# Mutating a minibinder against HypC

The target is the hydrogenase maturation protein HypC from Actinomycetes.

Target sequence: MCLGELAQVTEVGPSTAVVSSGDRIRTVSLLTLADRLTPGDWVLTHSGFALARLTPEEAREAAALRATSPTIPERPR

Starting minibinder: PSLEEILEHLKQVGENIDPEDADDFLEIAFDLFVKEAKESKDKEKVKELMRELLDYMRERYPVSEELIREFEDYINS

Every structure and every change in binding described here is a computational prediction that no measurement has confirmed.

## Helix 3 and the ends of the loop between helices 1 and 2

Problem 1. Would L53→V, in binder helix 3, outcompete the starting design for HypC?

Solution. No, it is predicted to lose. Neither leucine nor valine keeps a steady contact with HypC, yet the salt bridge from binder D18 to target R24 disappears. The smaller, branched valine may disturb the binder's own packing. The starting design remains the reference, meaning the best design so far and the one to which the next mutations are applied.

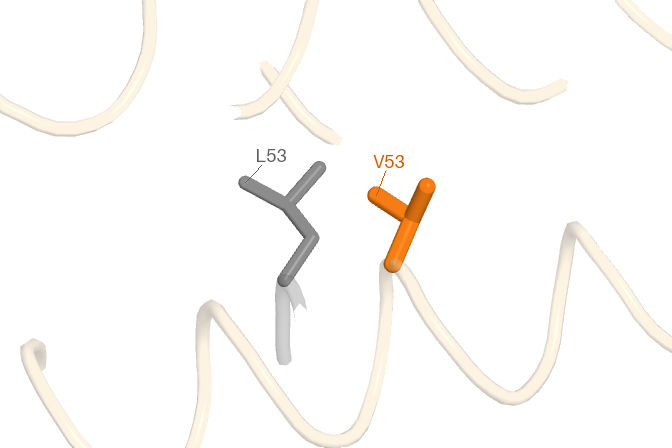
L53→V, with the old side chain gray and the new one orange; target residues, blue in these close-ups, are too distant to appear here. Throughout, dashed lines are the polar contacts of just the one model drawn; some don't hold up in repeat predictions, and the text doesn't count them.

Problem 2. Where does N16→G/D21→E, in helices 1 and 2, stand relative to the reference?

Solution. It is predicted to come out ahead and becomes the reference. Binder E21 keeps the contact that aspartate makes with target S47 and adds a salt bridge to target R26, plausibly because glutamate reaches one carbon farther. Binder G16 grazes R26, whereas N16 has no lasting target contact. Since the mutations arrive together, neither can take sole credit.

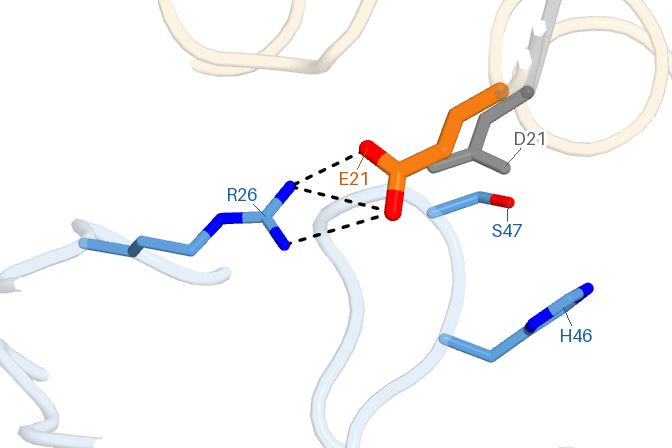
D21→E with target R26, H46 and S47.

Problem 3. Does G16→S, in helix 1, make a stronger binder than the reference or a weaker one?

Solution. A weaker one, by prediction, so G16 stays. Serine loses glycine's faint contact with target R26 and gains no steady partner. Glycine may allow a backbone shape or a close approach that even a small side chain hinders.

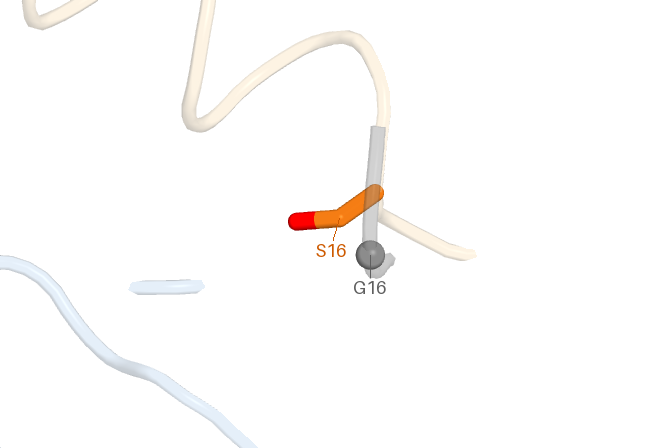
G16→S, with no target residue near enough to draw.

## The helical face opposite target L31 and F49

Problem 4. How does F25→L, in helix 2, affect recognition of the target?

Solution. Predicted recognition suffers greatly, and F25 is kept. In the reference, the binder's phenylalanine rests against target S47 and F49; with leucine, the binder cannot be placed reliably. Leucine is also hydrophobic, so the loss suggests that the reach and shape of the ring matter.

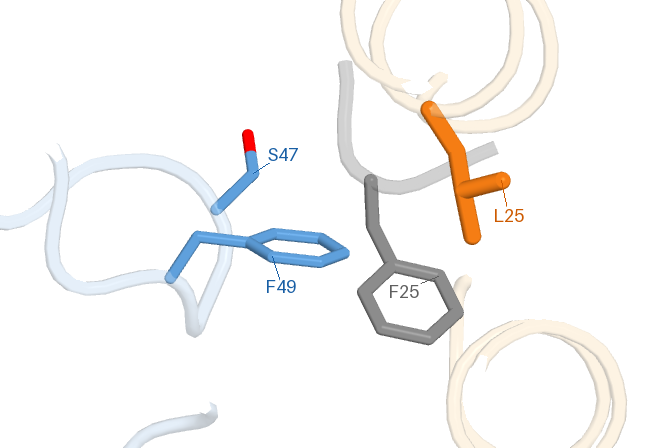
F25→L with target S47 and F49.

Problem 5. Would H9→W/F25→E, in helices 1 and 2, outcompete the reference?

Solution. No, it is expected to lose heavily, and both mutations are dropped. Binder H9 hydrogen-bonds to target S15 and S29 and lies against L31, while binder F25 meets target S47 and F49. The new design yields no trustworthy complex. Tryptophan may crowd a polar site, and glutamate may put a charge against a nonpolar surface, but this design cannot separate the effects.

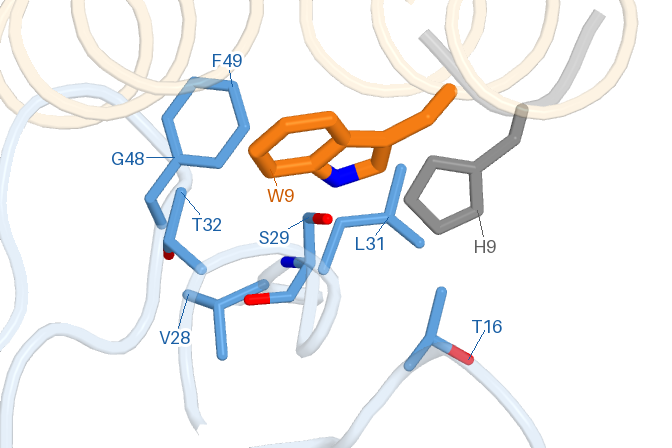
H9→W laid onto the reference pose, with target residues including S29, L31 and F49.

Problem 6. Where does E21→R, in helix 2, place the binder relative to the reference?

Solution. Far behind in predicted binding, so E21 stays. The salt bridge to target R26 is gone, and the new arginine only brushes target E5, H46 and S47. Binder D18 also loses its bridge to target R24, although binder L10 gains contact with target L31. A positive charge probably suits this pair of target arginines poorly.

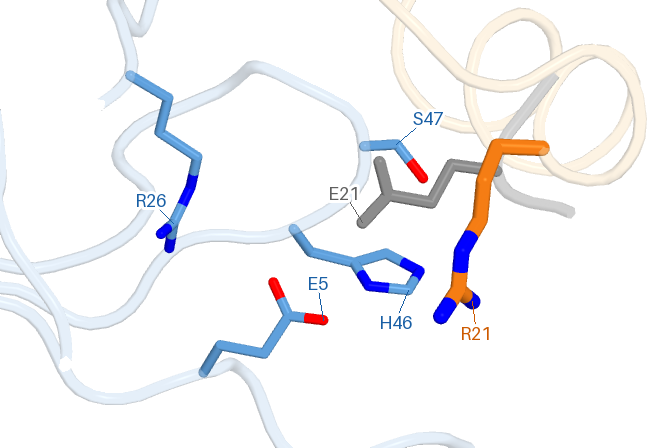
E21→R with target E5, R26, H46 and S47.

Problem 7. Which better describes the design with L10→M in helix 1: stronger than the reference, or weaker?

Solution. Weaker, as modelled, and it is set aside. Methionine meets target F49 just as leucine does, but binder L32 loses its contact with target L31. The longer, more flexible side chain may change how the neighbouring hydrophobic residues settle.

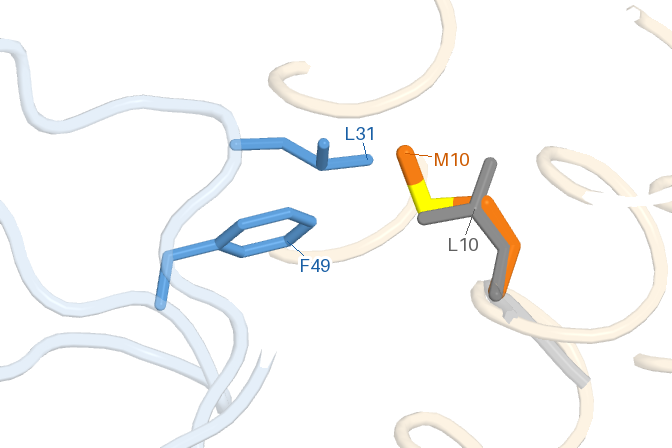
L10→M with target L31 and F49.

## The loop opposite target R24

Problem 8. What does D18→P, in the loop after helix 1, do to recognition?

Solution. Recognition is predicted to suffer, so D18 remains. Proline cannot replace aspartate's salt bridge to target R24 and finds no stable contact of its own. Binder I17 now touches target S47, and binder E21 hydrogen-bonds to the S47 backbone, while binder V13 loses target S29. The added contacts apparently do not make up for those lost.

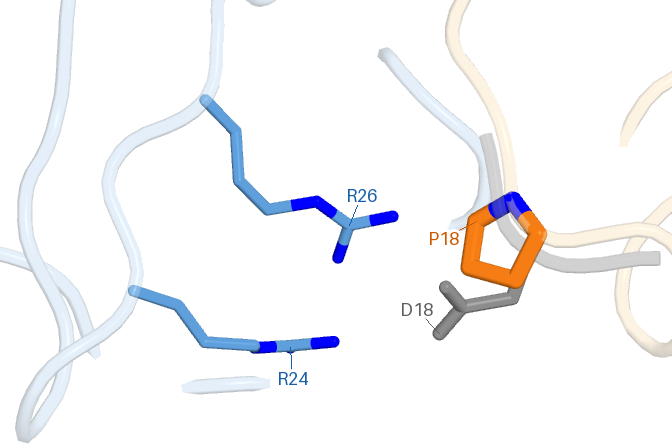
D18→P with target R24 and R26.

## The surface around target G48 and F49

Problem 9. Would V13→Y, in helix 1, beat the reference in a competition for HypC?

Solution. No, it is predicted to lose by a wide margin, and V13 is retained. The binder's valine nestles against target S29 and G48, whereas the tyrosine design has no dependable bound arrangement. Target G48 has no side chain, which likely lets the helix approach too closely to accommodate a large ring.

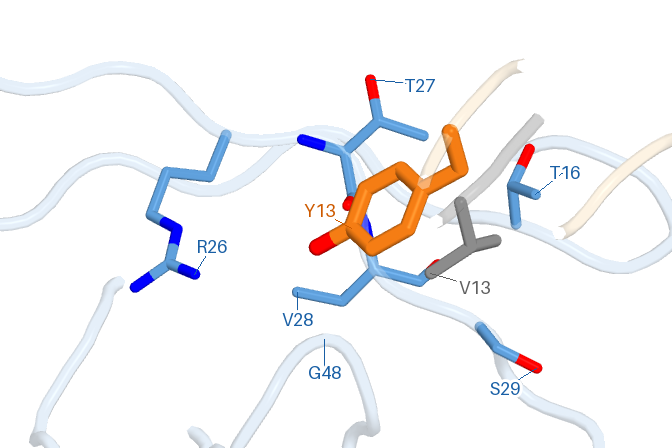
V13→Y laid onto the reference pose, with target residues including V28, S29 and G48.

Problem 10. Where does A29→L, in helix 2, stand against the reference?

Solution. Its computed binding falls far behind, so alanine stays. Binder A29 only just reaches target F49, and with leucine there is no convincing placement on the target. A light contact need not mean spare room: the larger side chain may collide with F49 or push the binder's helices apart.

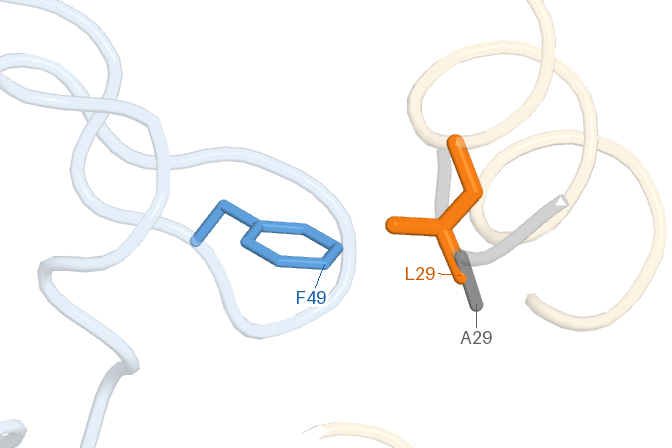
A29→L with target F49.

Problem 11. Is the binder stronger or weaker with L10→I in helix 1?

Solution. It is predicted to be weaker, leaving the reference unchanged. Leucine contacts target F49, while isoleucine contacts target L31 instead. The two side chains have the same atoms, but isoleucine branches nearer the backbone, which may direct its bulk away from the aromatic ring.

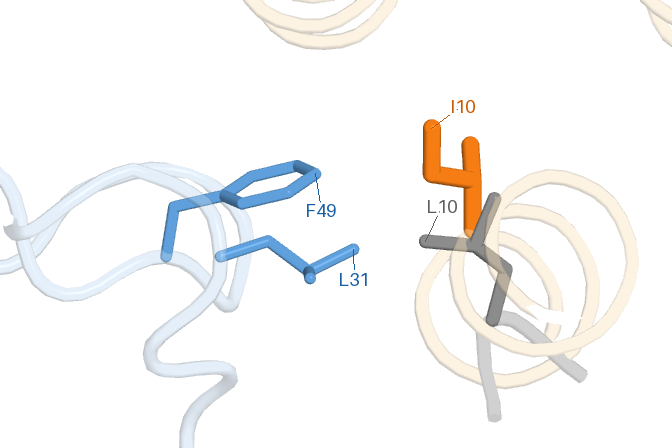
L10→I with target L31 and F49.

Problem 12. How does recognition respond to L10→Y at the same position?

Solution. Modelled recognition declines, and L10 is kept. Tyrosine touches both target L31 and F49, whereas the reference leucine touches only F49, so the contacts alone do not explain the loss. Together with methionine and isoleucine, this suggests that leucine's particular shape fits the site or the binder's fold better.

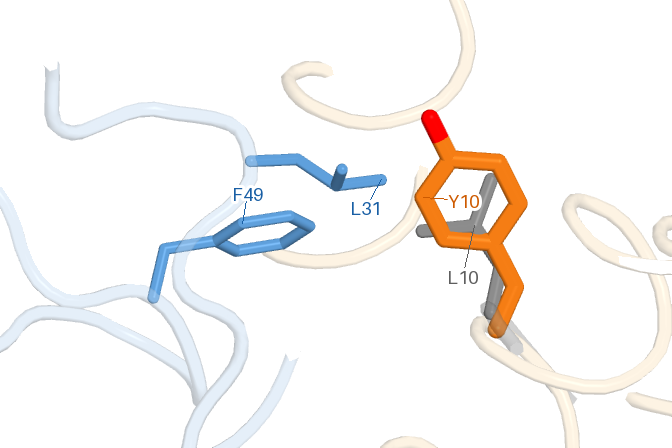
L10→Y with target L31 and F49.

## The polar contacts at target H46, S15 and S29

Problem 13. Would D24→T, in helix 2, outcompete the reference?

Solution. No, it is expected to lose, so D24 stays. Aspartate both leans on target H46 and hydrogen-bonds to it. Threonine still touches H46 and also reaches target S47, but the hydrogen bond is gone. The carboxylate is probably the better partner for histidine, and threonine may also sit less comfortably in a helix.

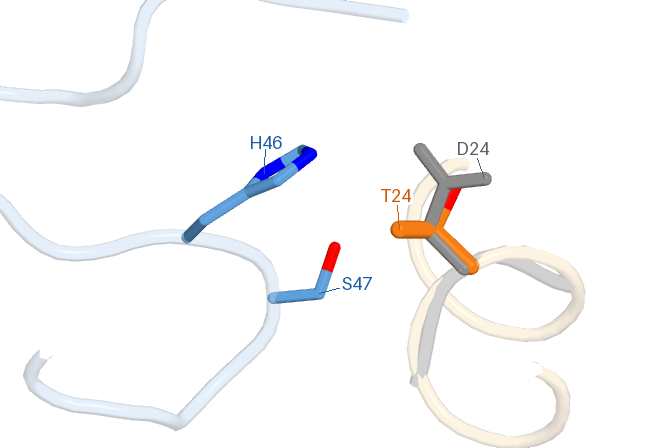
D24→T with target H46 and S47.

Problem 14. Where does H9→N, in helix 1, stand relative to the reference?

Solution. Ahead in predicted binding, and it becomes the reference. Asparagine preserves histidine's hydrogen bonds to target S15 and S29 and its contact with L31, and adds a hydrogen bond to the S15 backbone. Binder L10 also gains target L31, and binder V13 gains target V28. The compact amide, which can both donate and accept hydrogen bonds, may let helix 1 seat more snugly.

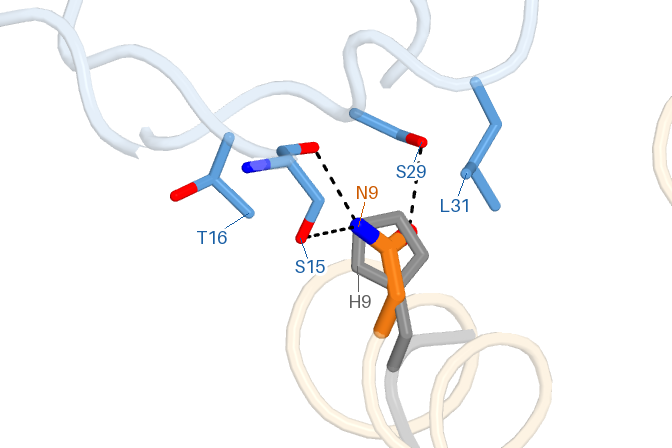
H9→N with target S15, T16, S29 and L31.

## Helix 2 and the scaffold behind the interface

Problem 15. Does F30→H, in helix 2, give a stronger binder or a weaker one?

Solution. A stronger one, by prediction, and this design becomes the reference. Neither residue is in sustained contact with HypC, so the contacts do not account for the gain. A more polar ring might benefit the binder's own structure, but that is conjecture.

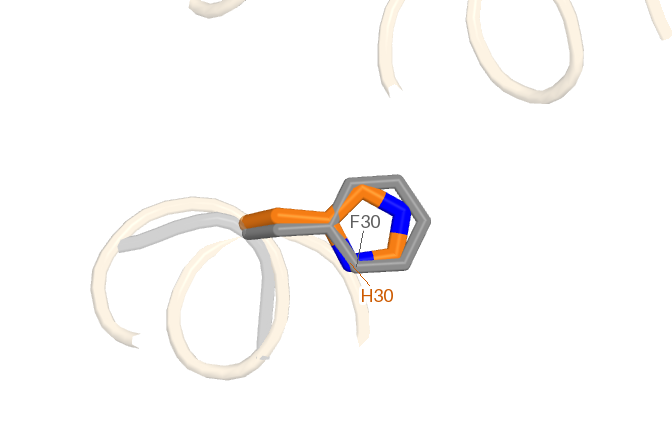
F30→H, with no target residue within drawing distance.

Problem 16. What effect does F25→M, in helix 2, have on recognition?

Solution. Predicted recognition worsens, so F25 remains. Methionine keeps the contact with target F49, while binder V13 trades target V28 for F49. As with leucine at this position, a nonaromatic side chain seems unable to match the broad, rigid face that phenylalanine offers the target's ring.

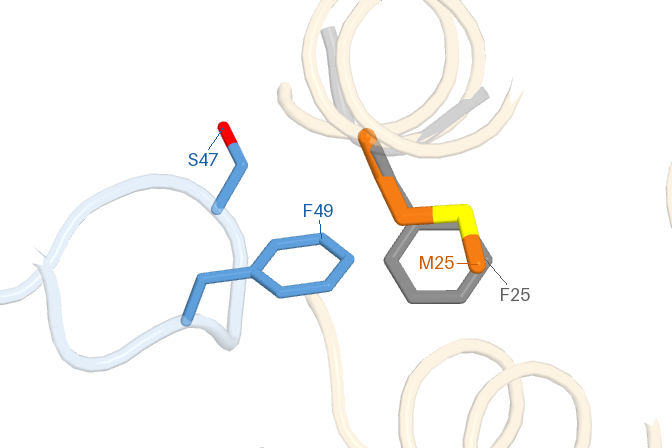
F25→M with target S47 and F49.

Problem 17. Would I68→T, in helix 4, win against the reference?

Solution. No, it is predicted to lose badly, and I68 is retained. The isoleucine has no steady contact with HypC, yet its replacement leaves the position of the binder on the target uncertain. No direct contact explains this. A smaller, polar residue may weaken the core that holds the binding helices in place.

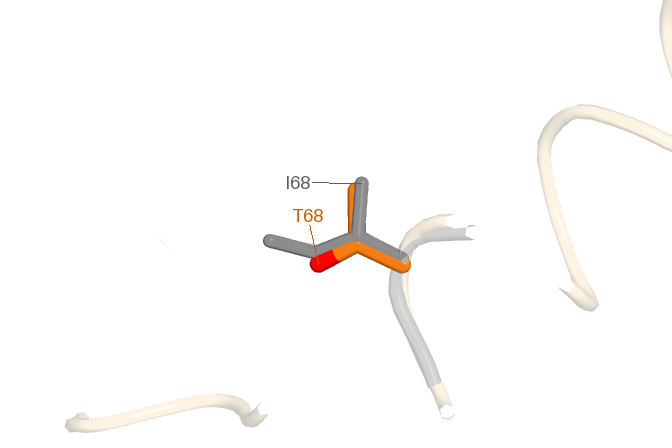
I68→T laid onto the reference pose, with no target residue close enough to show.

## Helix 1 opposite the target's strands

Problem 18. Where does V13→M, in helix 1, rank against the reference?

Solution. Far behind in modelled binding, so V13 stays. Valine fits against target V28, S29 and G48; methionine exchanges V28 for F49, and the binder shifts. Binder N9 loses its hydrogen bonds to target S15, including the backbone, and to S29. As with tyrosine, a larger side chain seems not to fit, and here it may lever the helix away from its polar partners.

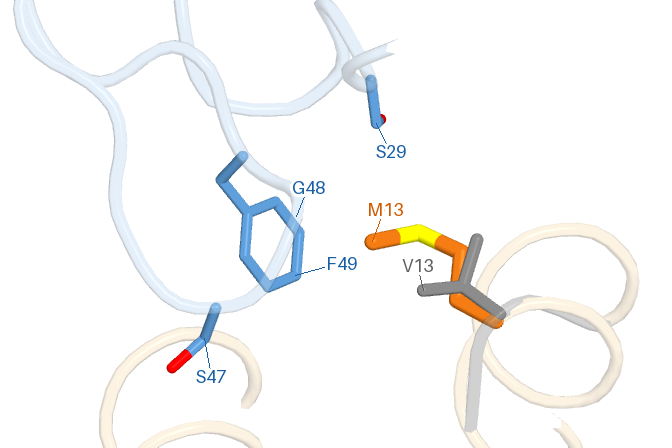
V13→M with target S29, S47, G48 and F49, the old binder laid onto the new pose.

Problem 19. Which better describes G16→E, in helix 1: a stronger binder than the reference, or a weaker one?

Solution. A much weaker one, according to the prediction, and G16 is kept. Glycine lightly touches target R24 and R26. Glutamate might seem a natural partner for them, but it hydrogen-bonds to target S47 instead, with the binder docked differently. Taken with the serine result, this suggests that the position favors glycine's small size or backbone freedom.

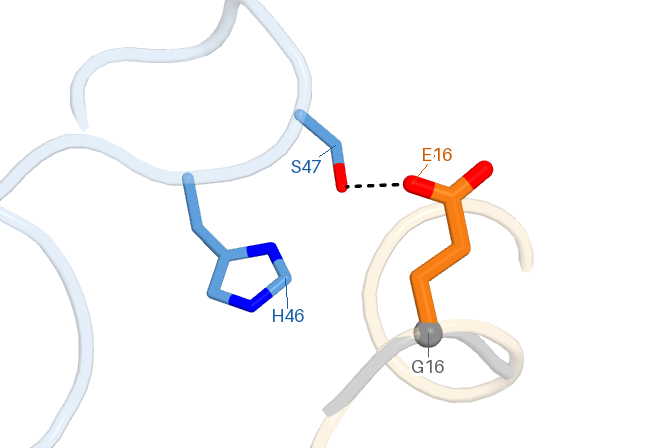
G16→E with target H46 and S47, the old binder laid onto the new pose.

## The interface as a whole

The best design overall carries H9→N/N16→G/D21→E/F30→H. It is predicted to bind far better than the starting design, and its interface is modelled with confidence.

Final sequence: PSLEEILENLKQVGEGIDPEEADDFLEIAHDLFVKEAKESKDKEKVKELMRELLDYMRERYPVSEELIREFEDYINS

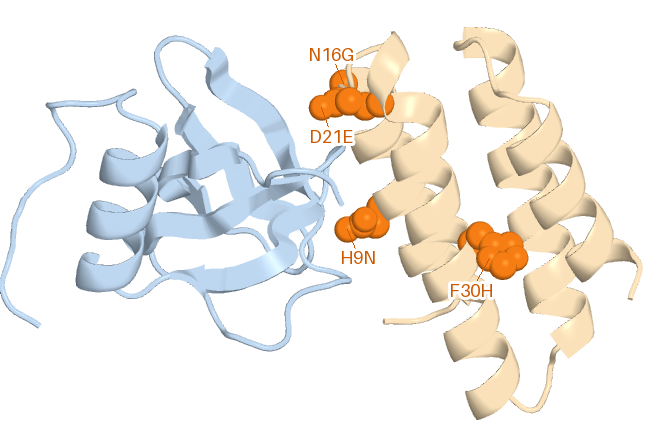
The final complex, with the target pale blue, the binder pale orange and the side chains that differ from the start shown as orange spheres.

The predictions favor a closely fitted hydrophobic face on binder helices 1 and 2. Binder L10, F25, I28 and L32 gather around target F49, with L10 and L32 also covering target L31, and L32 reaching target T32. Among the residues tried, leucine is preferred at position 10 and phenylalanine at 25; I28 and L32 are untested. Compact side chains are favored at binder V13, against target V28, S29 and G48, and at binder A29 and G16.

Around this face, the predictions favor matched polar partners: a small amide at binder position 9 for target S15 and S29, aspartate at 24 for target H46, and acidic residues at 18 and 21 for target R24 and R26. Histidine at binder position 30 is also favored, for no reason evident in the contacts.

The changes to avoid, on these predictions, are added bulk at binder positions 13, 16 and 29, loss of the ring at 25, a positive charge at 21, and removal of the carboxylate at 18 or 24. Binder L53 and I68 are also best kept as large hydrophobic residues, probably because they support the fold that presents this face to HypC.